# Designing a minibinder against phosphohistidine phosphatase SixA

The target is phosphohistidine phosphatase SixA from Peptoclostridium.

Target sequence: MKIILVRHAKAQERGSTEDDSKRNLVEKGYNQAEKAARQLKHIIEHCGNTYIWSSPLARAWQTALVLEEELSIRYVQQMDFIAEGTAQDLIRNIKAVGSTDCLIIVGHEPYLGEWVSEITGESVEFKKCQIAVLEFKEGSYLKGSFKLLERE

Starting binder sequence: MTLRELVENLRRQIEIAEGLVEEAERSGDPSESQVNDAVNAAIRAREALNEARDRLHAVGKDSDPEVEEARAALKVLYKRFRKVLKKAEALQ

In silico complex, binder last:
């Protein structure tokens, strides 16, 4: 099983909207998401099924929808825990994912970095649309292999 | 609005934005008003896109022919939107 973590793309500046949860992607953000999709294409090439889970916040959801379009992925949904959940929430939810499948998760800092630290012991801070790949052996969620990709 | 109506509204908003961007580009030295009109039209197209995509996902994985028609149209309209948004932002 591969769990692929992606930080949402660039959005409108904080305070530019009355509801911060509704900040939309800007042009640079769409460009970042399209570049991330090109990197992901190679990563998911040999997966069984590929799924996208997203935070419900607009900037994450819109990033996920760009990935859906560019990668032709049909299984895309929002998962509330991604916005502010713990590594334990992540581990609980991914148990339903098949051992040959790939799961792309579009989320936020600092939670993505906290998940990586809890699971792997590695310290990482994601840049927008930066990709980390976690690869687990069957039934072992405590010490997966980890790789952070440079952005294109 | 129905899913079909949302897709048609998106198409209209994109066409409006495309026209305003083309006129500003042909000007060579567009006025502040021309630039603002083109940018605001691209923003309205973005809002229409987001609304149509949200509705499409709210109907779930229904294989209804109308839903599949809207999904196909949104793929094409997304690419047109990206192009016009990029051009509108370049005017600023």

Every structure and outcome described here is a computed prediction, and none has been checked by experiment.

Mutant 1. F81Y adds a hydroxyl to the binder's Phe81, which lies in helix 3 against target Tyr30. With F81Y, the predicted complex seems more loosely bound than the starting design. The mutant cannot be placed reliably on the target, so its contacts are unknown. Possibly the site has no room or partner for a polar tip. The starting design remains the current lead.

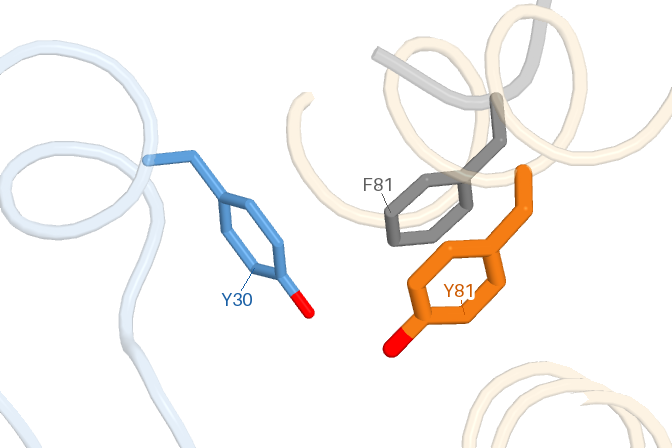
F81Y beside target Tyr30, with the old side chain in gray, the new one in orange and target residues in blue. Dashes in these pictures mark polar contacts in a single prediction; the text goes by what most predictions agree on, which may be fewer bonds.

Mutant 2. R82H/E89A alters two helix 3 residues. Arg82 forms salt bridges with target Glu27 and Glu34 and rests on Tyr30, while Glu89 hydrogen-bonds to the backbone of target Glu27, close to its negative charge. For this pair, predicted binding worsens. No dependable binding mode emerges. A short, mostly neutral histidine could hardly bridge both glutamates, but the two substitutions cannot be judged separately.

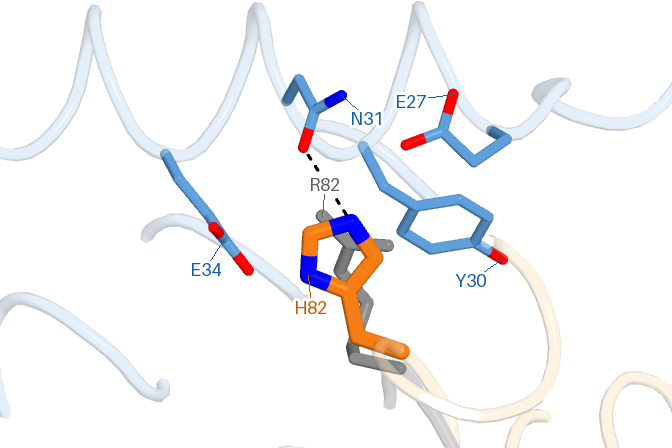
R82H with target Glu27, Tyr30, Asn31 and Glu34.

Mutant 3. R46K/L85P replaces Arg46, which touches target Asn24 from helix 2, and Leu85, which lies against target Glu27 and Tyr30 from helix 3. If both are made, binding is expected to be comparable to the current lead's. Lys46 hydrogen-bonds to the target's Leu25 backbone and meets Tyr30, and binder Arg53 gains a salt bridge with target Glu68. However, Pro85 only grazes target Glu27, and the binder's Tyr78 and Phe81 lose their packing on Tyr30. Gains and losses may cancel, and the pair is not kept.

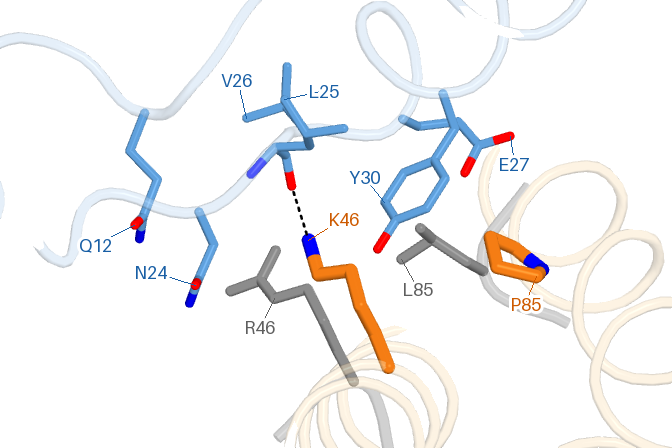
R46K/L85P with target residues including Asn24, Leu25, Glu27 and Tyr30.

Mutant 4. I43P/R46Q changes two helix 2 residues: Ile43, which has no lasting target contact, and Arg46, next to target Asn24. It would seem that the pair leaves predicted affinity much higher. Gln46 still touches Asn24 and adds hydrogen bonds to the target's Leu25 backbone and Tyr30, plausibly because its amide can both donate and accept. Elsewhere, binder Lys75 gains a salt bridge with target Glu69, while target Arg74 loses both a salt bridge to binder Glu68 and an unfavorable neighbor in binder Arg71. Pro43 makes no steady contact but could reshape the helix, so neither substitution earns sole credit. This mutant becomes the current lead.

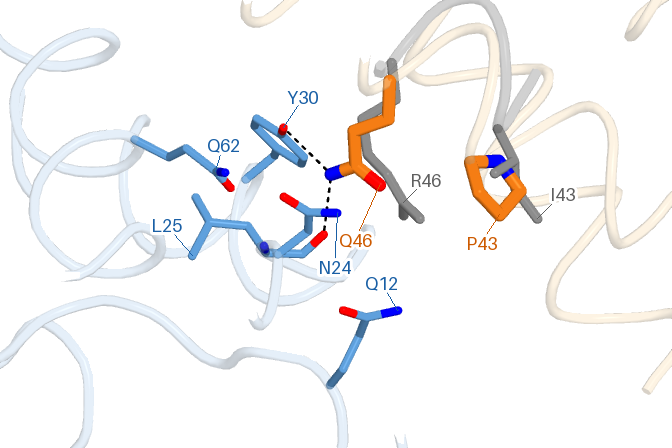
I43P/R46Q with target residues including Asn24, Leu25, Tyr30 and Gln62.

Mutant 5. Y78R replaces the helix 3 tyrosine that packs against target Tyr30 and hydrogen-bonds to Glu34. Taken alone, this variant is predicted to bind far less tightly than the current lead. Arg78 gives up both contacts for a salt bridge with target Glu69, and binder Lys75 loses its own bridge to that residue. Binder Gln46 also loses its bond to the target backbone. The arginine seems to take over an existing partner at the cost of useful ring packing.

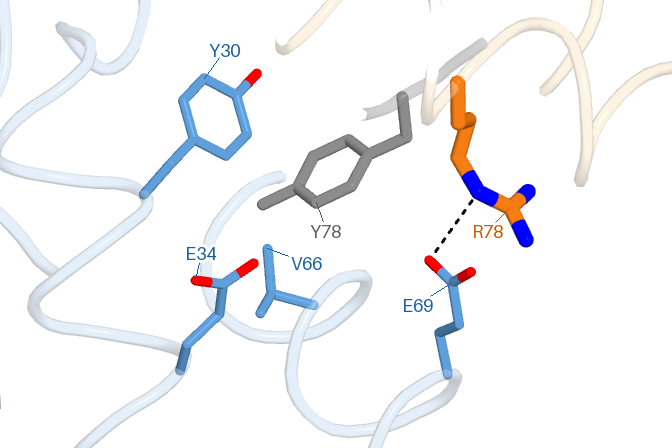
Y78R with target Tyr30, Glu34, Val66 and Glu69.

Mutant 6. Q46L/K86H replaces Gln46, with its hydrogen bonds to target Leu25 and Tyr30, and Lys86, which touches target Glu27 from helix 3. In the model, the pair appears to impair binding severely. His86 still touches Glu27, but Leu46 keeps only the contact with target Asn24, and binder Asn50 loses its hydrogen bond there. Leucine's lack of a polar side chain is a plausible cause, although removing a positive charge beside Glu27 may also matter.

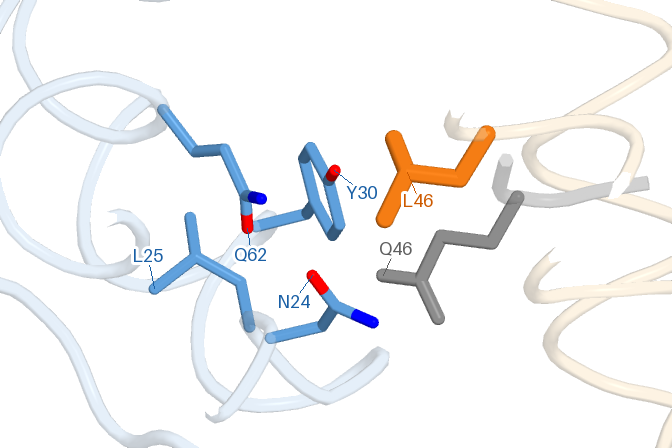
Q46L with target Asn24, Leu25, Tyr30 and Gln62.

Mutant 7. G19D puts a charge in helix 1, where Gly19 has no regular contact with the target. With G19D, the modelled complex seems about as tightly bound as before. Asp19 also stays clear of the target, which probably explains the indifference. The current lead is unchanged.

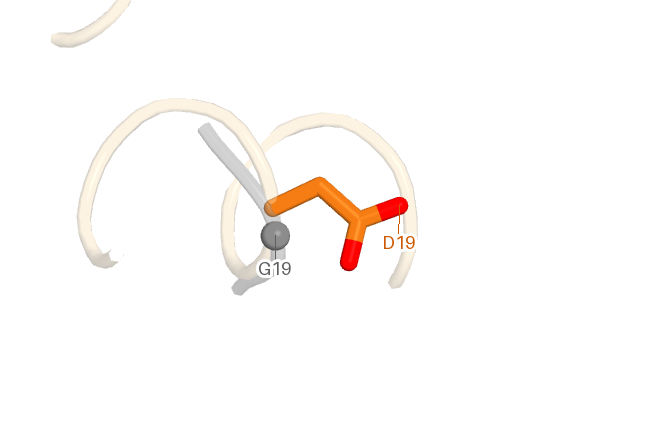
G19D, with no target residue near enough to be drawn.

Mutant 8. N50H/F81I replaces helix 2's Asn50, hydrogen-bonded to target Asn24, and helix 3's Phe81, set against target Tyr30. Here, predicted binding worsens sharply. His50 touches Asn24 but hydrogen-bonds to target Gln62 instead, and Ile81 has no steady partner. The shorter, branched isoleucine may fail to reach Tyr30, though the shifted hydrogen bond could share the blame.

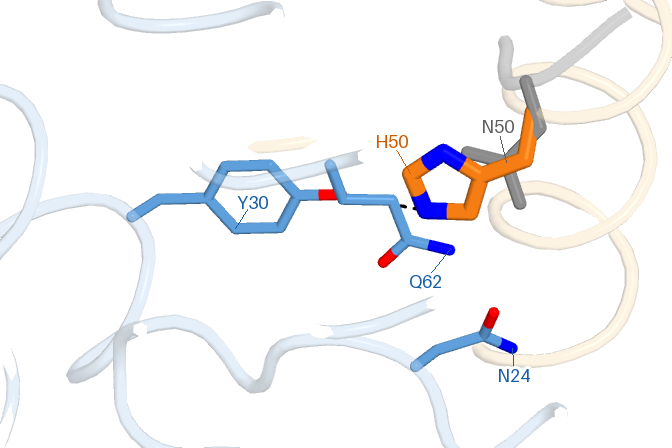
N50H with target Asn24, Tyr30 and Gln62.

Mutant 9. Y78F/E89K removes the Tyr78 hydroxyl, which bonds to target Glu34, and reverses the charge of Glu89, which bonds to the backbone of target Glu27. If both are made, binding is expected to be much poorer. Phe78 packs against target Tyr30 and Val66, and Lys89 touches Glu27 without forming a salt bridge. Both original hydrogen bonds disappear, as do those from binder Gln46 and His57 to the target backbone. These losses may explain the drop, but either substitution could be responsible.

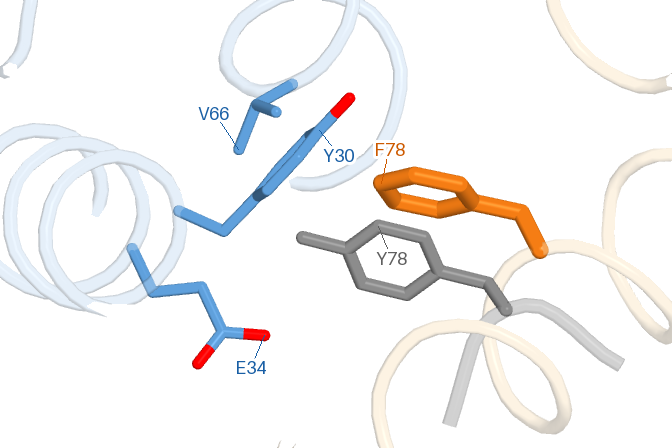
Y78F with target Tyr30, Glu34 and Val66.

Mutant 10. K61L/R82Y replaces the binder's loop residue Lys61, without a steady target contact in this lead, and Arg82, which bridges target Glu27 and Glu34. The pair would seem to leave predicted affinity far lower. The model finds no trustworthy placement for the binder. Tyrosine cannot form arginine's salt bridges, but the loop substitution could matter just as much.

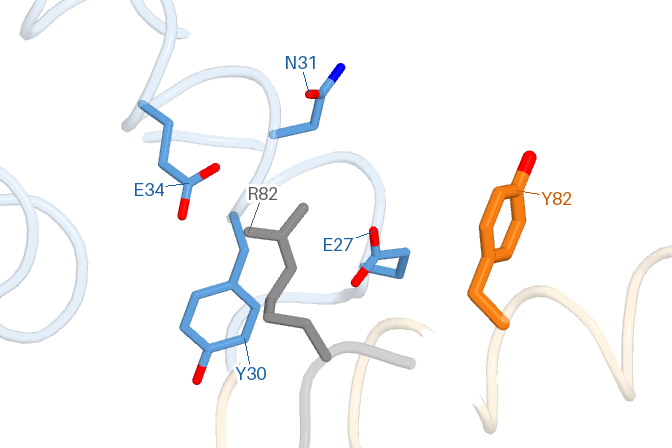
R82Y, overlaid on the earlier design's pose, with target Glu27, Tyr30, Asn31 and Glu34.

Mutant 11. V21L enlarges Val21, a helix 1 residue with no lasting target contact. Taken alone, this variant is predicted to bind more tightly than the current lead. Leu21 has no steady contact either, so the contacts do not explain the gain. Leucine favors helices more than valine does and might steady the binder's fold. This mutant becomes the current lead.

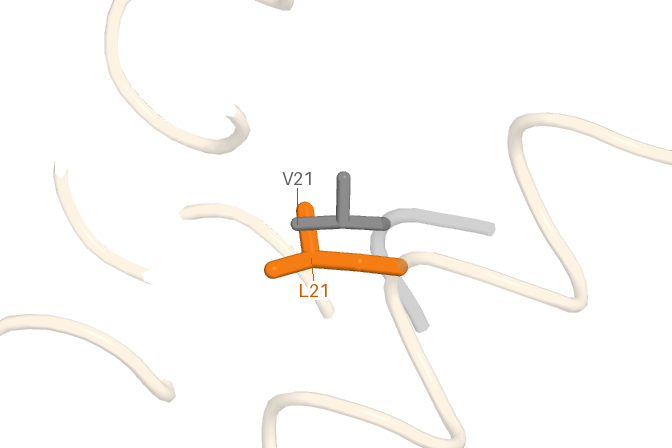
V21L, with no target residue close enough to show.

Mutant 12. K86R exchanges one positive side chain for another where Lys86 touches target Glu27. It appears to have little effect on predicted binding. Arg86 keeps the contact and adds a salt bridge, which may be worth little because binder Arg82 already pairs with Glu27. The substitution is not kept.

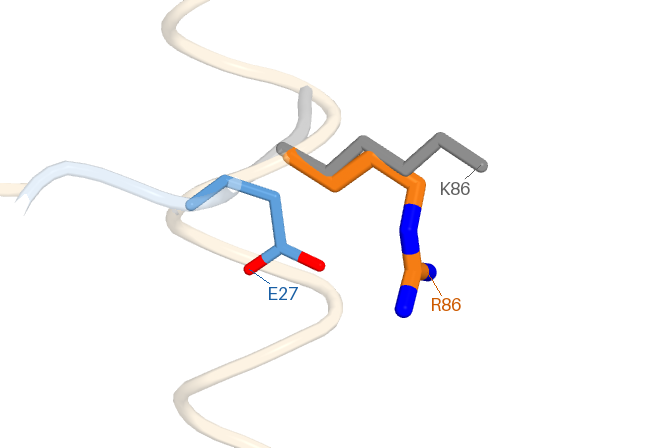
K86R with target Glu27.

Mutant 13. Y78R/K86R replaces Tyr78, the partner of target Tyr30 and Glu34, together with Lys86, beside target Glu27. With both, the predicted complex seems far more loosely bound. Arg86 bridges to Glu27, and Arg78 to target Glu34, Glu69 and Glu70. Yet the ring packing is gone, along with binder Gln46's hydrogen bonds and binder Lys75's salt bridge. Since K86R alone is neutral, Y78R is the probable cause.

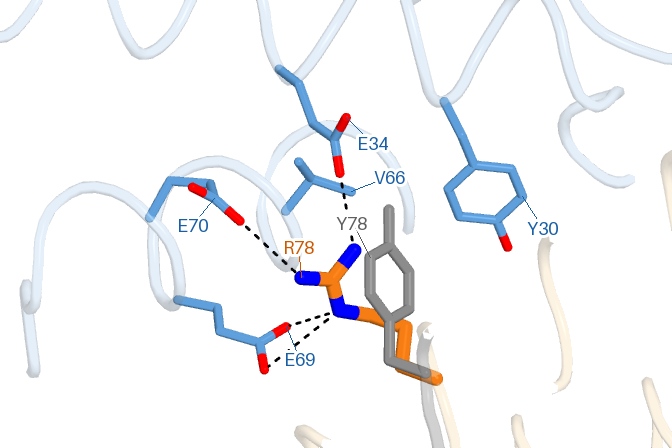
Y78R with target Tyr30, Glu34, Val66, Glu69 and Glu70.

Mutant 14. Y78R now comes alone in the lead carrying Leu21, again replacing the tyrosine that contacts target Tyr30 and Glu34. Predicted binding worsens greatly. Arg78 pairs with target Glu69, binder Lys75 again loses that bridge, and binder His57 loses its hydrogen bond to target Glu68. This supports the inference that a salt bridge cannot make up for the tyrosine.

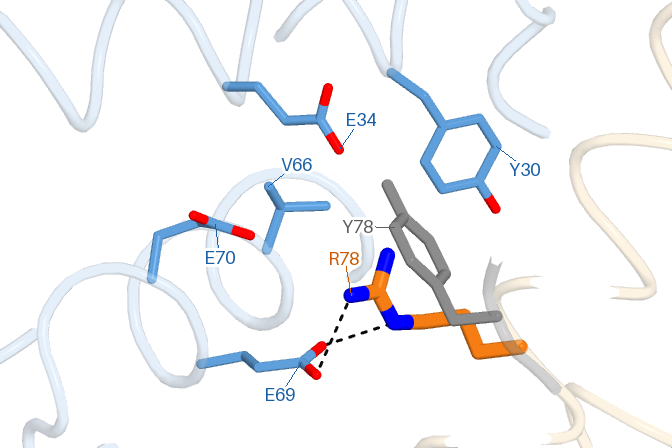
Y78R among target Tyr30, Glu34, Val66, Glu69 and Glu70.

Mutant 15. K61L replaces the binder's loop lysine, which in the current lead lies against target Arg74. If it is made, binding is expected to be much poorer. No reliable complex is predicted, leaving the cause unclear, although a hydrophobic side chain may disturb the loop. Because K61L is damaging alone, mutant 10 says little about R82Y.

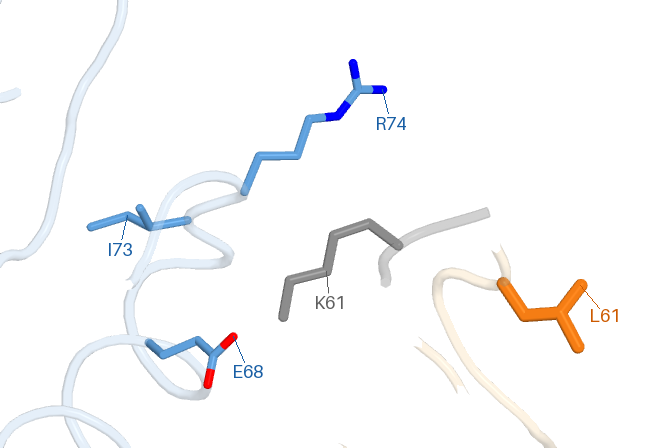
K61L, overlaid on the earlier design's pose, with target Glu68, Ile73 and Arg74.

The best design is mutant 11, carrying V21L/I43P/R46Q. It has a confidently modelled interface and is predicted to bind far better than the starting design.

Final binder sequence: MTLRELVENLRRQIEIAEGLLEEAERSGDPSESQVNDAVNAAPRAQEALNEARDRLHAVGKDSDPEVEEARAALKVLYKRFRKVLKKAEALQ

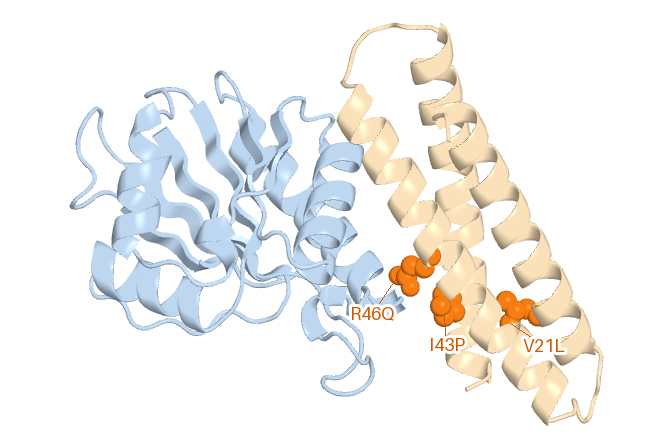
The final complex, with the target in pale blue, the binder in pale orange and side chains that differ from the start as orange spheres.

The predictions favor a binder whose helix 3 surrounds target Tyr30 with Tyr78, Phe81 and Leu85. Position 78 seems to need a ring, probably with a hydroxyl for target Glu34, and position 81 does better with phenylalanine than tyrosine. Positive side chains suit the nearby acids: binder Arg82 pairs with target Glu27 and Glu34, and binder Lys75 with target Glu69. Position 86 accepts lysine or arginine.

On helix 2, the favored design has polar side chains. Gln46, introduced with Pro43, bonds to target Leu25 and Tyr30, Asn50 to target Asn24, Asp54 to target Trp61, and His57 to target Glu68 and Val76. Leucine is preferred to valine at binder position 21, away from the interface.

The clearest substitutions to avoid are Y78R, K61L and F81Y. Replacing binder Gln46, Asn50, Arg82 or Glu89 also looks risky, though that evidence comes only from double mutants. Across these predictions, preserving aromatic packing and hydrogen bonds serves a binder better than adding salt bridges.